# Tuning an antibody Fv against a BrnT family toxin

The target was a bacterial BrnT family toxin: MALRFEWDEAKAAFNLAKHGVDFVEAQTVFGDSQSITIFDEHHSDEEDRFIDIGLSLFGRLLVVVYTERDDHIRIISCRPALLSEQAAYERHDT

The starting Fv, numbered sequentially along each chain, was: VH: EVQLVQSGAEVKKPGSSVKVSCKASGGSFSRRAISWVRQAPGQGLEWMGGILLLVDFLNYAQKFQGRVTITADESTSTAYMELSSLRSEDTAVYYCARQGPISSGNLDSWGQGTLVTVSS VL: NFMLTQPHSVSESPGKTVTISCTRSSGSIDSYSLYWYQQRPGSAPTTVIYRGDKRPSGVPDRFSGSIDSSSNSASLTISGLKTEDEADYYCQSHDSSNGAMVFGGGTKLTVL

Every structure and outcome here was computed by prediction, and none was measured.

## 1. VH I102T and VL G99N

VH I102T with VL G99N was predicted to be tolerated, ranking about level with the starting design, which remained the template. Both positions had only grazed the target. VH Thr102 now packed against target Gln34, while VL Asn99 met target Phe58 and hydrogen-bonded to Asp22. The pose shifted and CDR-L1 lost contacts, perhaps cancelling these gains.

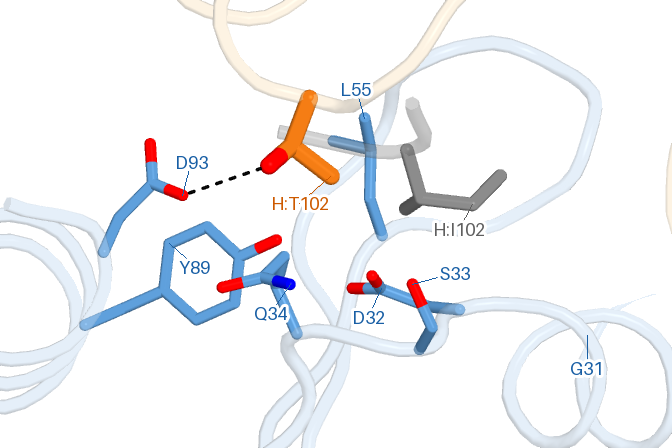
VH I102T, with the old side chain gray, the new one orange, and target residues including Asp32, Gln34 and Tyr89 blue. In every panel, a dashed line is a polar contact in that particular model; the text goes by what most predictions agree on, which may be fewer bonds.

## 2. VH V55H and VL G99I

With VH V55H and VL G99I, computed binding went down sharply. In CDR-H2, VH Val55 had nestled against target Phe5, Gln27 and Thr28, where a larger, more polar histidine may fit poorly. The mutant could not be placed reliably, so either substitution could have been responsible.

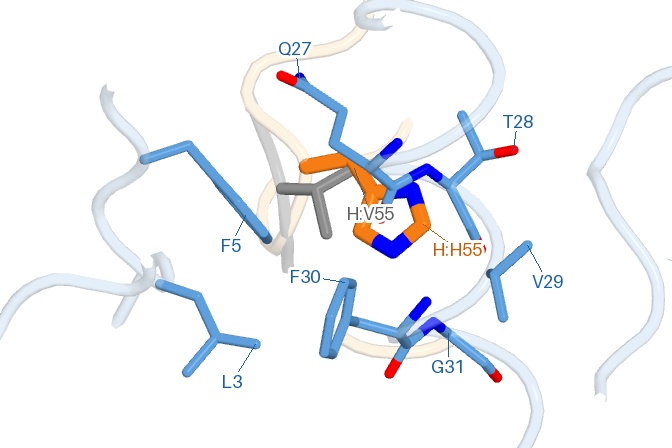
VH V55H laid onto the template's pose, near target Phe5, Gln27 and Thr28.

## 3. VL S33F

VL S33F was predicted to be strongly advantageous and became the template. The CDR-L1 serine had hydrogen-bonded to target Gly59 through both backbone and side chain. Phenylalanine kept the backbone bond and spread across target Leu55, Gly59, Arg60, Leu61 and Gln86. Burying this partly hydrophobic patch probably outweighed the loss of a salt bridge between VL Arg51 and target Glu90.

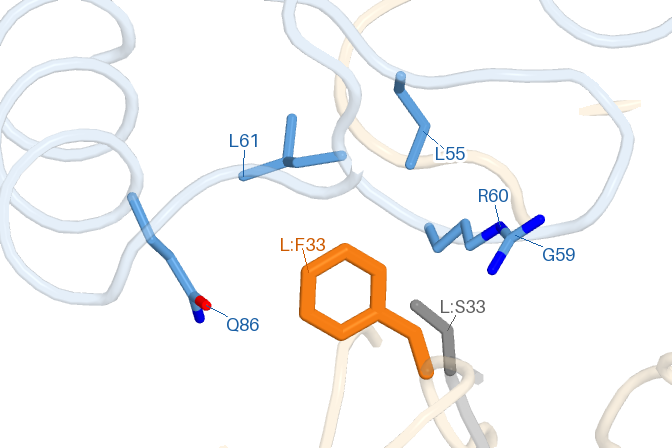
VL S33F among target Leu55, Gly59, Arg60, Leu61 and Gln86.

## 4. VH I102N and VL R51H

VH I102N plus VL R51H left computed binding essentially unchanged, and the template stayed. VH Ile102 had rested on target Ser33, and VL Arg51 had formed a salt bridge with target Asp93. Their replacements made only glancing contact, and VH Ser103 lost its hydrogen bond to that aspartate, suggesting these interactions were dispensable.

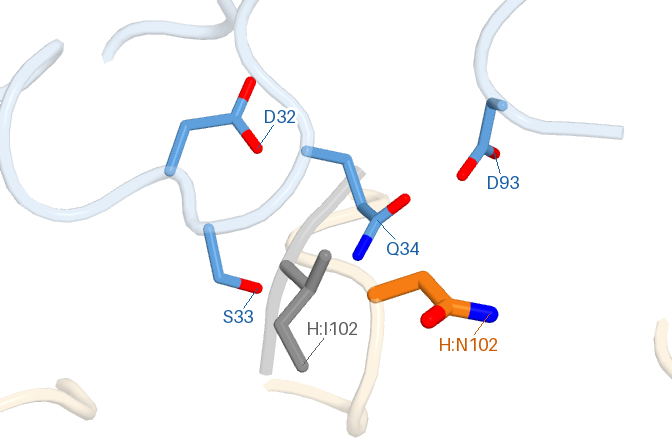
VH I102N beside target Ser33, Gln34 and Asp93.

## 5. VH G105P and VL Y32M

The mutant carrying VH G105P and VL Y32M ranked far lower. VH Gly105 had skimmed target Leu55, while VL Tyr32 had leaned on target Phe58 and Arg60. Proline may have strained CDR-H3, or methionine may have replaced the ring poorly, but no dependable pose emerged to distinguish these ideas.

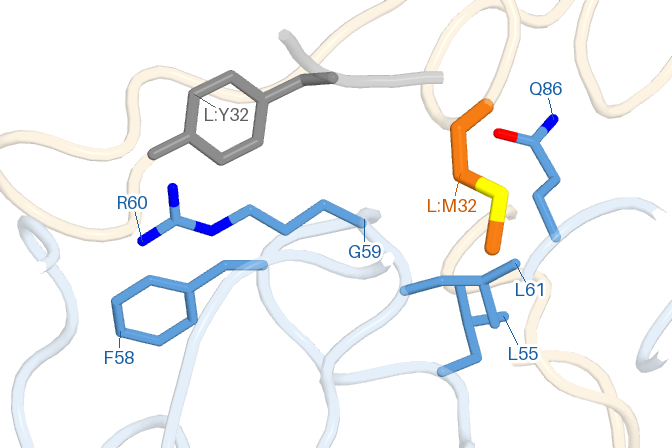
VL Y32M laid onto the template's pose, near target Phe58 and Arg60.

## 6. VH S103F

The VH S103F mutant was predicted to bind more weakly. This CDR-H3 serine had touched target Gln34 and hydrogen-bonded to Asp93, whereas phenylalanine simply lay against the aspartate. Since mutant 4 lost that bond without penalty, the likelier problem was a bulky nonpolar ring beside a charge.

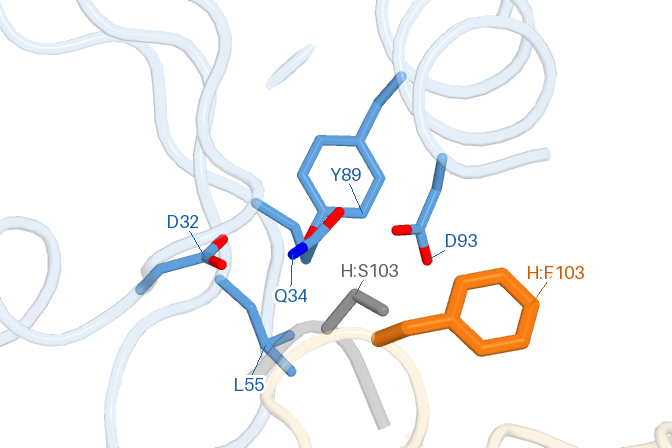
VH S103F near target Gln34 and Asp93.

## 7. VH L54K, VH S103G and VL Y35R

Combining VH L54K, VH S103G and VL Y35R was predicted to be severely damaging. VH Lys54 retained a backbone hydrogen bond to target Leu3 but lost leucine's hydrophobic packing there, and VH Gly103 gave up target Gln34 and Asp93. Neither residue at VL 35 made steady target contact, yet nearby VL Phe33 lost target Leu61 and Gln86, possibly an indirect effect.

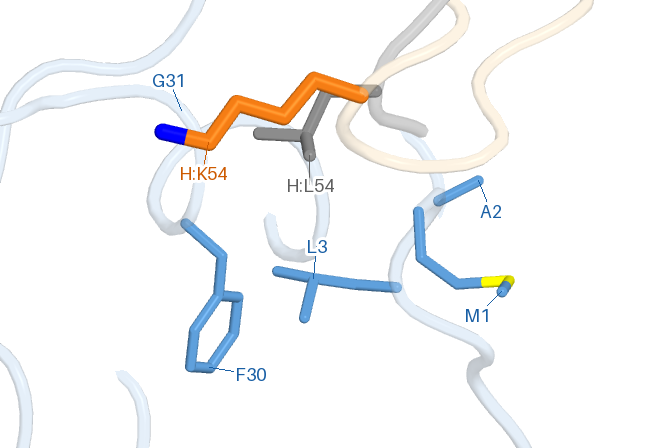
VH L54K beside target Ala2, Leu3 and Phe30.

## 8. VH G105N and VL Y32T

With VH G105N and VL Y32T, computed binding went up, and both entered the template. VH Asn105 packed against target Leu55, which glycine had hardly reached. VL Thr32 traded tyrosine's contacts with target Phe58 and Arg60 for Gly59, while VL Ser96 picked up that arginine. Closer packing may have helped, though neither substitution was tested alone.

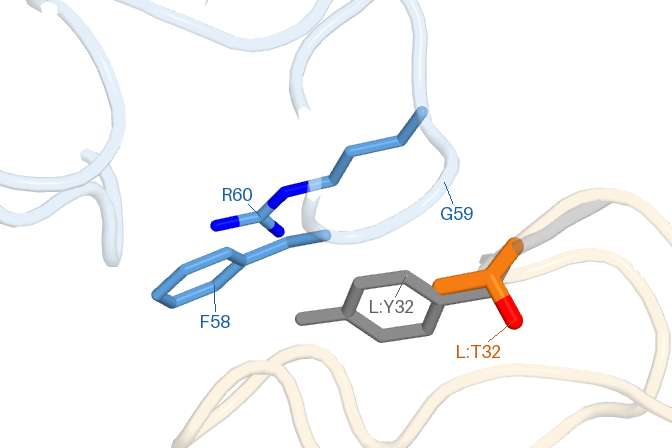
VL Y32T with target Phe58, Gly59 and Arg60.

## 9. VH R31Y and VL S31G

The pair VH R31Y and VL S31G ranked lower. Before and after, both positions sat at the fringe, VH 31 near target Gly31 and VL 31 near target Arg60. Contacts were even gained elsewhere, leaving the decline unexplained.

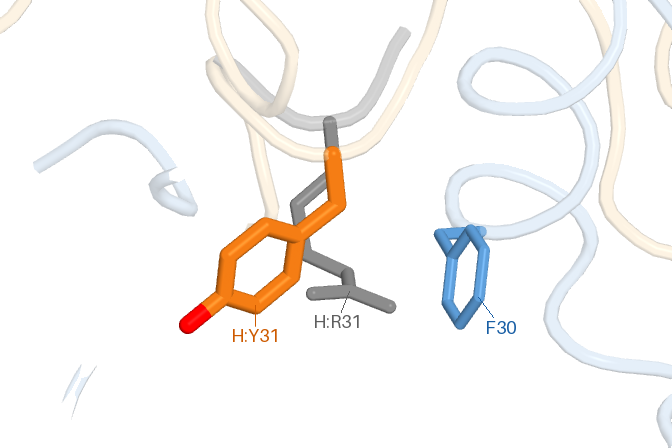
VH R31Y near target Phe30.

## 10. VH I34Y, S103D and S104P

Together, VH I34Y, S103D and S104P were predicted to be advantageous, and all were carried forward. VH Pro104 settled onto target Asp32 and Leu55, where serine had only brushed the leucine, and VH Pro101 gained a backbone hydrogen bond to target Ser33. VH Asp103 let go of target Gln34, and VH 34 stayed outside the interface. A stiffer CDR-H3 is a plausible explanation, but the credit belongs to the set.

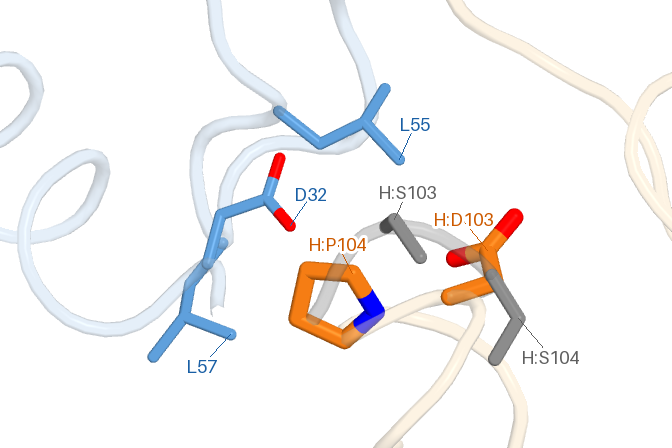
VH S104P and S103D near target Asp32, Leu55 and Leu57, with the old binder laid onto the new pose.

## 11. VH L52D and VL G99A

Introducing VH L52D and VL G99A sent computed binding down. VH Asp52 still touched target Leu57, but put a charge where two leucines had met, probably an unfavorable exchange. VH Ala33 and Asn105 also lost their packing against that residue, while VL Ala99 drew closer to target Phe58.

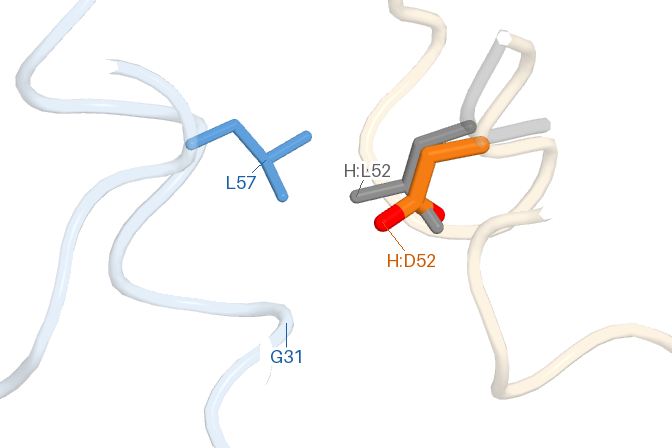
VH L52D with target Gly31 and Leu57.

## 12. VH P101D and VL H94N

A mutant with VH P101D and VL H94N was predicted to bind much more weakly. VH Asp101 preserved the backbone bond to target Ser33. VL Asn94 kept histidine's contacts with target Phe58 and Gly59 and added a hydrogen bond to the Leu57 backbone. Elsewhere, VL Phe33 lost target Arg60 and VL Arg51 lost target Leu55, which may explain only part of the drop.

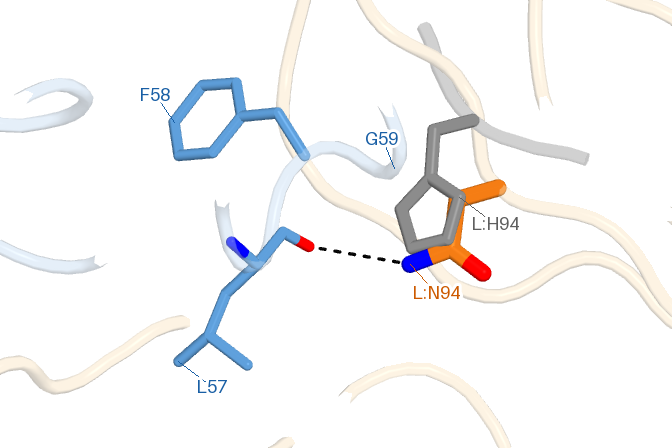
VL H94N beside target Leu57, Phe58 and Gly59.

## 13. VH L52V, VL N98R and VL G99K

VH L52V, VL N98R and VL G99K were jointly predicted to be damaging. VL Lys99 reached target Val24 and Phe58 and formed a salt bridge with Asp22, while VL Arg98 found no stable partner. VH Val52 still met target Leu57, but VH Asn105 exchanged its packing there for a hydrogen bond. The added polar contacts apparently did not compensate.

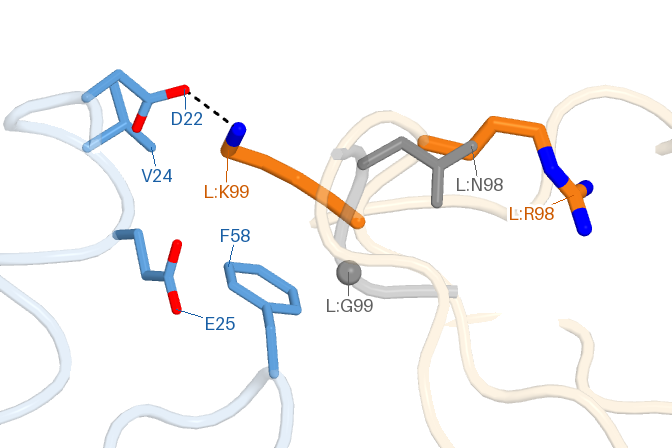
VL G99K and N98R near target Asp22, Val24 and Phe58.

## 14. VH D56P, VL S31G and VL N98P

Computed binding went down steeply with VH D56P, VL S31G and VL N98P. All three positions remained peripheral, and only the contact between VL Ser96 and target Arg60 disappeared. That explains little, though two prolines and a glycine could have changed the loops' preferred shapes.

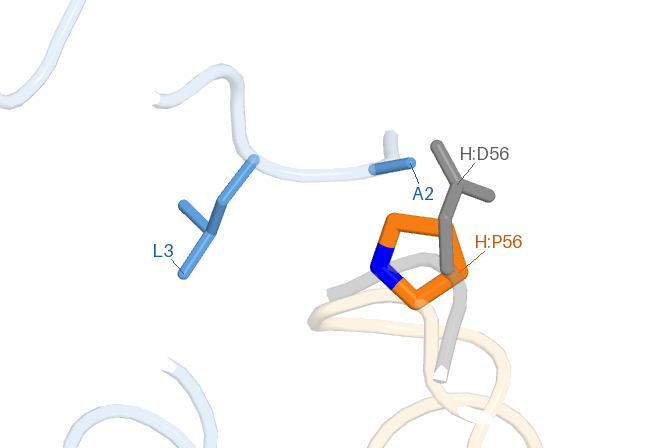
VH D56P near target Ala2 and Leu3.

## 15. VH L52P, VH L54I and VL K54M

The combination of VH L52P, VH L54I and VL K54M ranked much lower. The new CDR-H2 residues kept their contacts with target Leu57 and Leu3, but VH Phe57 came away from target Thr28 and Leu57, hinting at a distorted loop. Uncharged VL Met54 also lost lysine's salt bridge to target Glu90.

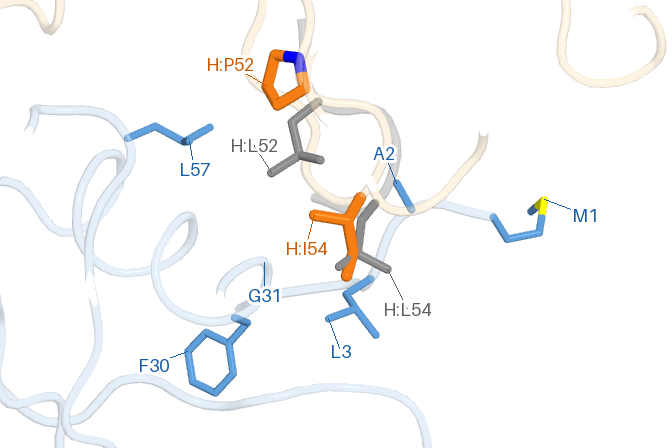
VH L54I and L52P with target Leu3, Gly31 and Leu57.

## 16. VH N105G and VL F33A

With VH N105G and VL F33A, the Fv was predicted to bind more weakly. VH Gly105 lacked asparagine's hydrogen bond to the target Ser56 backbone and its packing against Leu57. VL Ala33 held the backbone bond to target Gly59 but lost Leu55, Arg60 and Gln86, consistent with the ring's value in mutant 3.

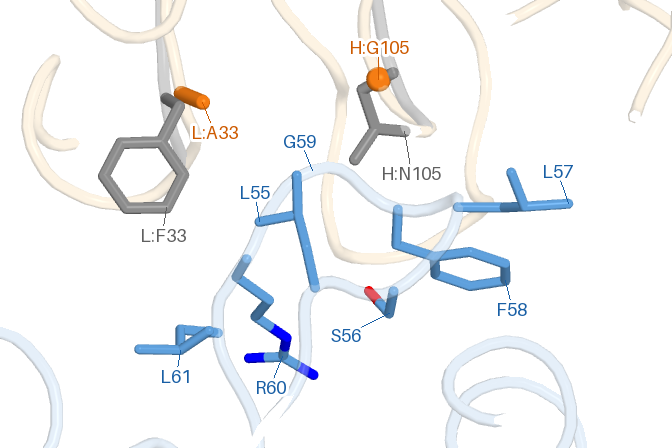
VL F33A and VH N105G along target Leu55 to Leu61.

## 17. VL G99L

On its own, VL G99L was predicted to be damaging. Glycine had only skirted target Leu57 and Phe58, whereas leucine pressed against Val24, Glu25 and Phe58. Meanwhile VH Pro104 lost target Asp32 and the contacts of VH Val55 rearranged, so extra bulk in CDR-L3 may have disturbed the fit elsewhere.

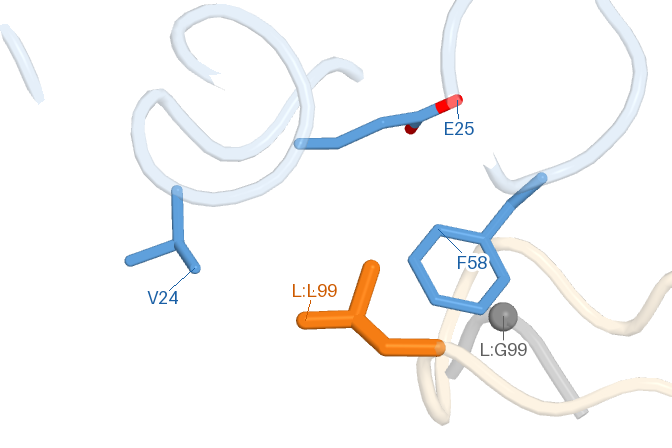
VL G99L beside target Val24, Glu25 and Phe58.

## The final design

Mutant 10 was the best overall and was predicted to bind far more tightly than the start, with a confidently modelled interface. It carried VH I34Y, S103D, S104P and G105N, plus VL Y32T and S33F.

Its sequence was: VH: EVQLVQSGAEVKKPGSSVKVSCKASGGSFSRRAYSWVRQAPGQGLEWMGGILLLVDFLNYAQKFQGRVTITADESTSTAYMELSSLRSEDTAVYYCARQGPIDPNNLDSWGQGTLVTVSS VL: NFMLTQPHSVSESPGKTVTISCTRSSGSIDSTFLYWYQQRPGSAPTTVIYRGDKRPSGVPDRFSGSIDSSSNSASLTISGLKTEDEADYYCQSHDSSNGAMVFGGGTKLTVL

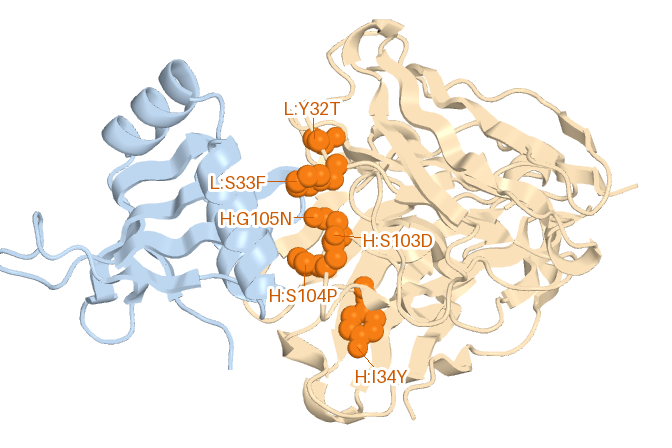
The final complex, with the target pale blue, the binder pale orange, and side chains that differ from the start as orange spheres.

## What this target wants

The predictions favored close packing around target Leu55 to Arg60. The clearest preference was for an aromatic ring at VL 33, the only gain traced to a single substitution. VH Pro104, VH Asn105 and the small VL Thr32 lined the same stretch, although each arrived with other changes.

Hydrophobic CDR-H2 residues carried the other side of the interface: VH Leu52 and Phe57 on target Leu57, VH Leu54 on target Leu3, and VH Val55 on target Phe5. VL His94 and Lys54 also looked worth keeping, on evidence from combined substitutions, while VH 102 and VL 51 tolerated change.

The predictions disfavored phenylalanine at VH 103 and leucine at VL 99, where glycine was safest and only asparagine appeared in a tolerated mutant. Charges at VH 52 or 54, and new prolines other than VH Pro104, occurred only in lower-ranked combinations. An extra hydrogen bond or salt bridge was no guarantee of better computed binding.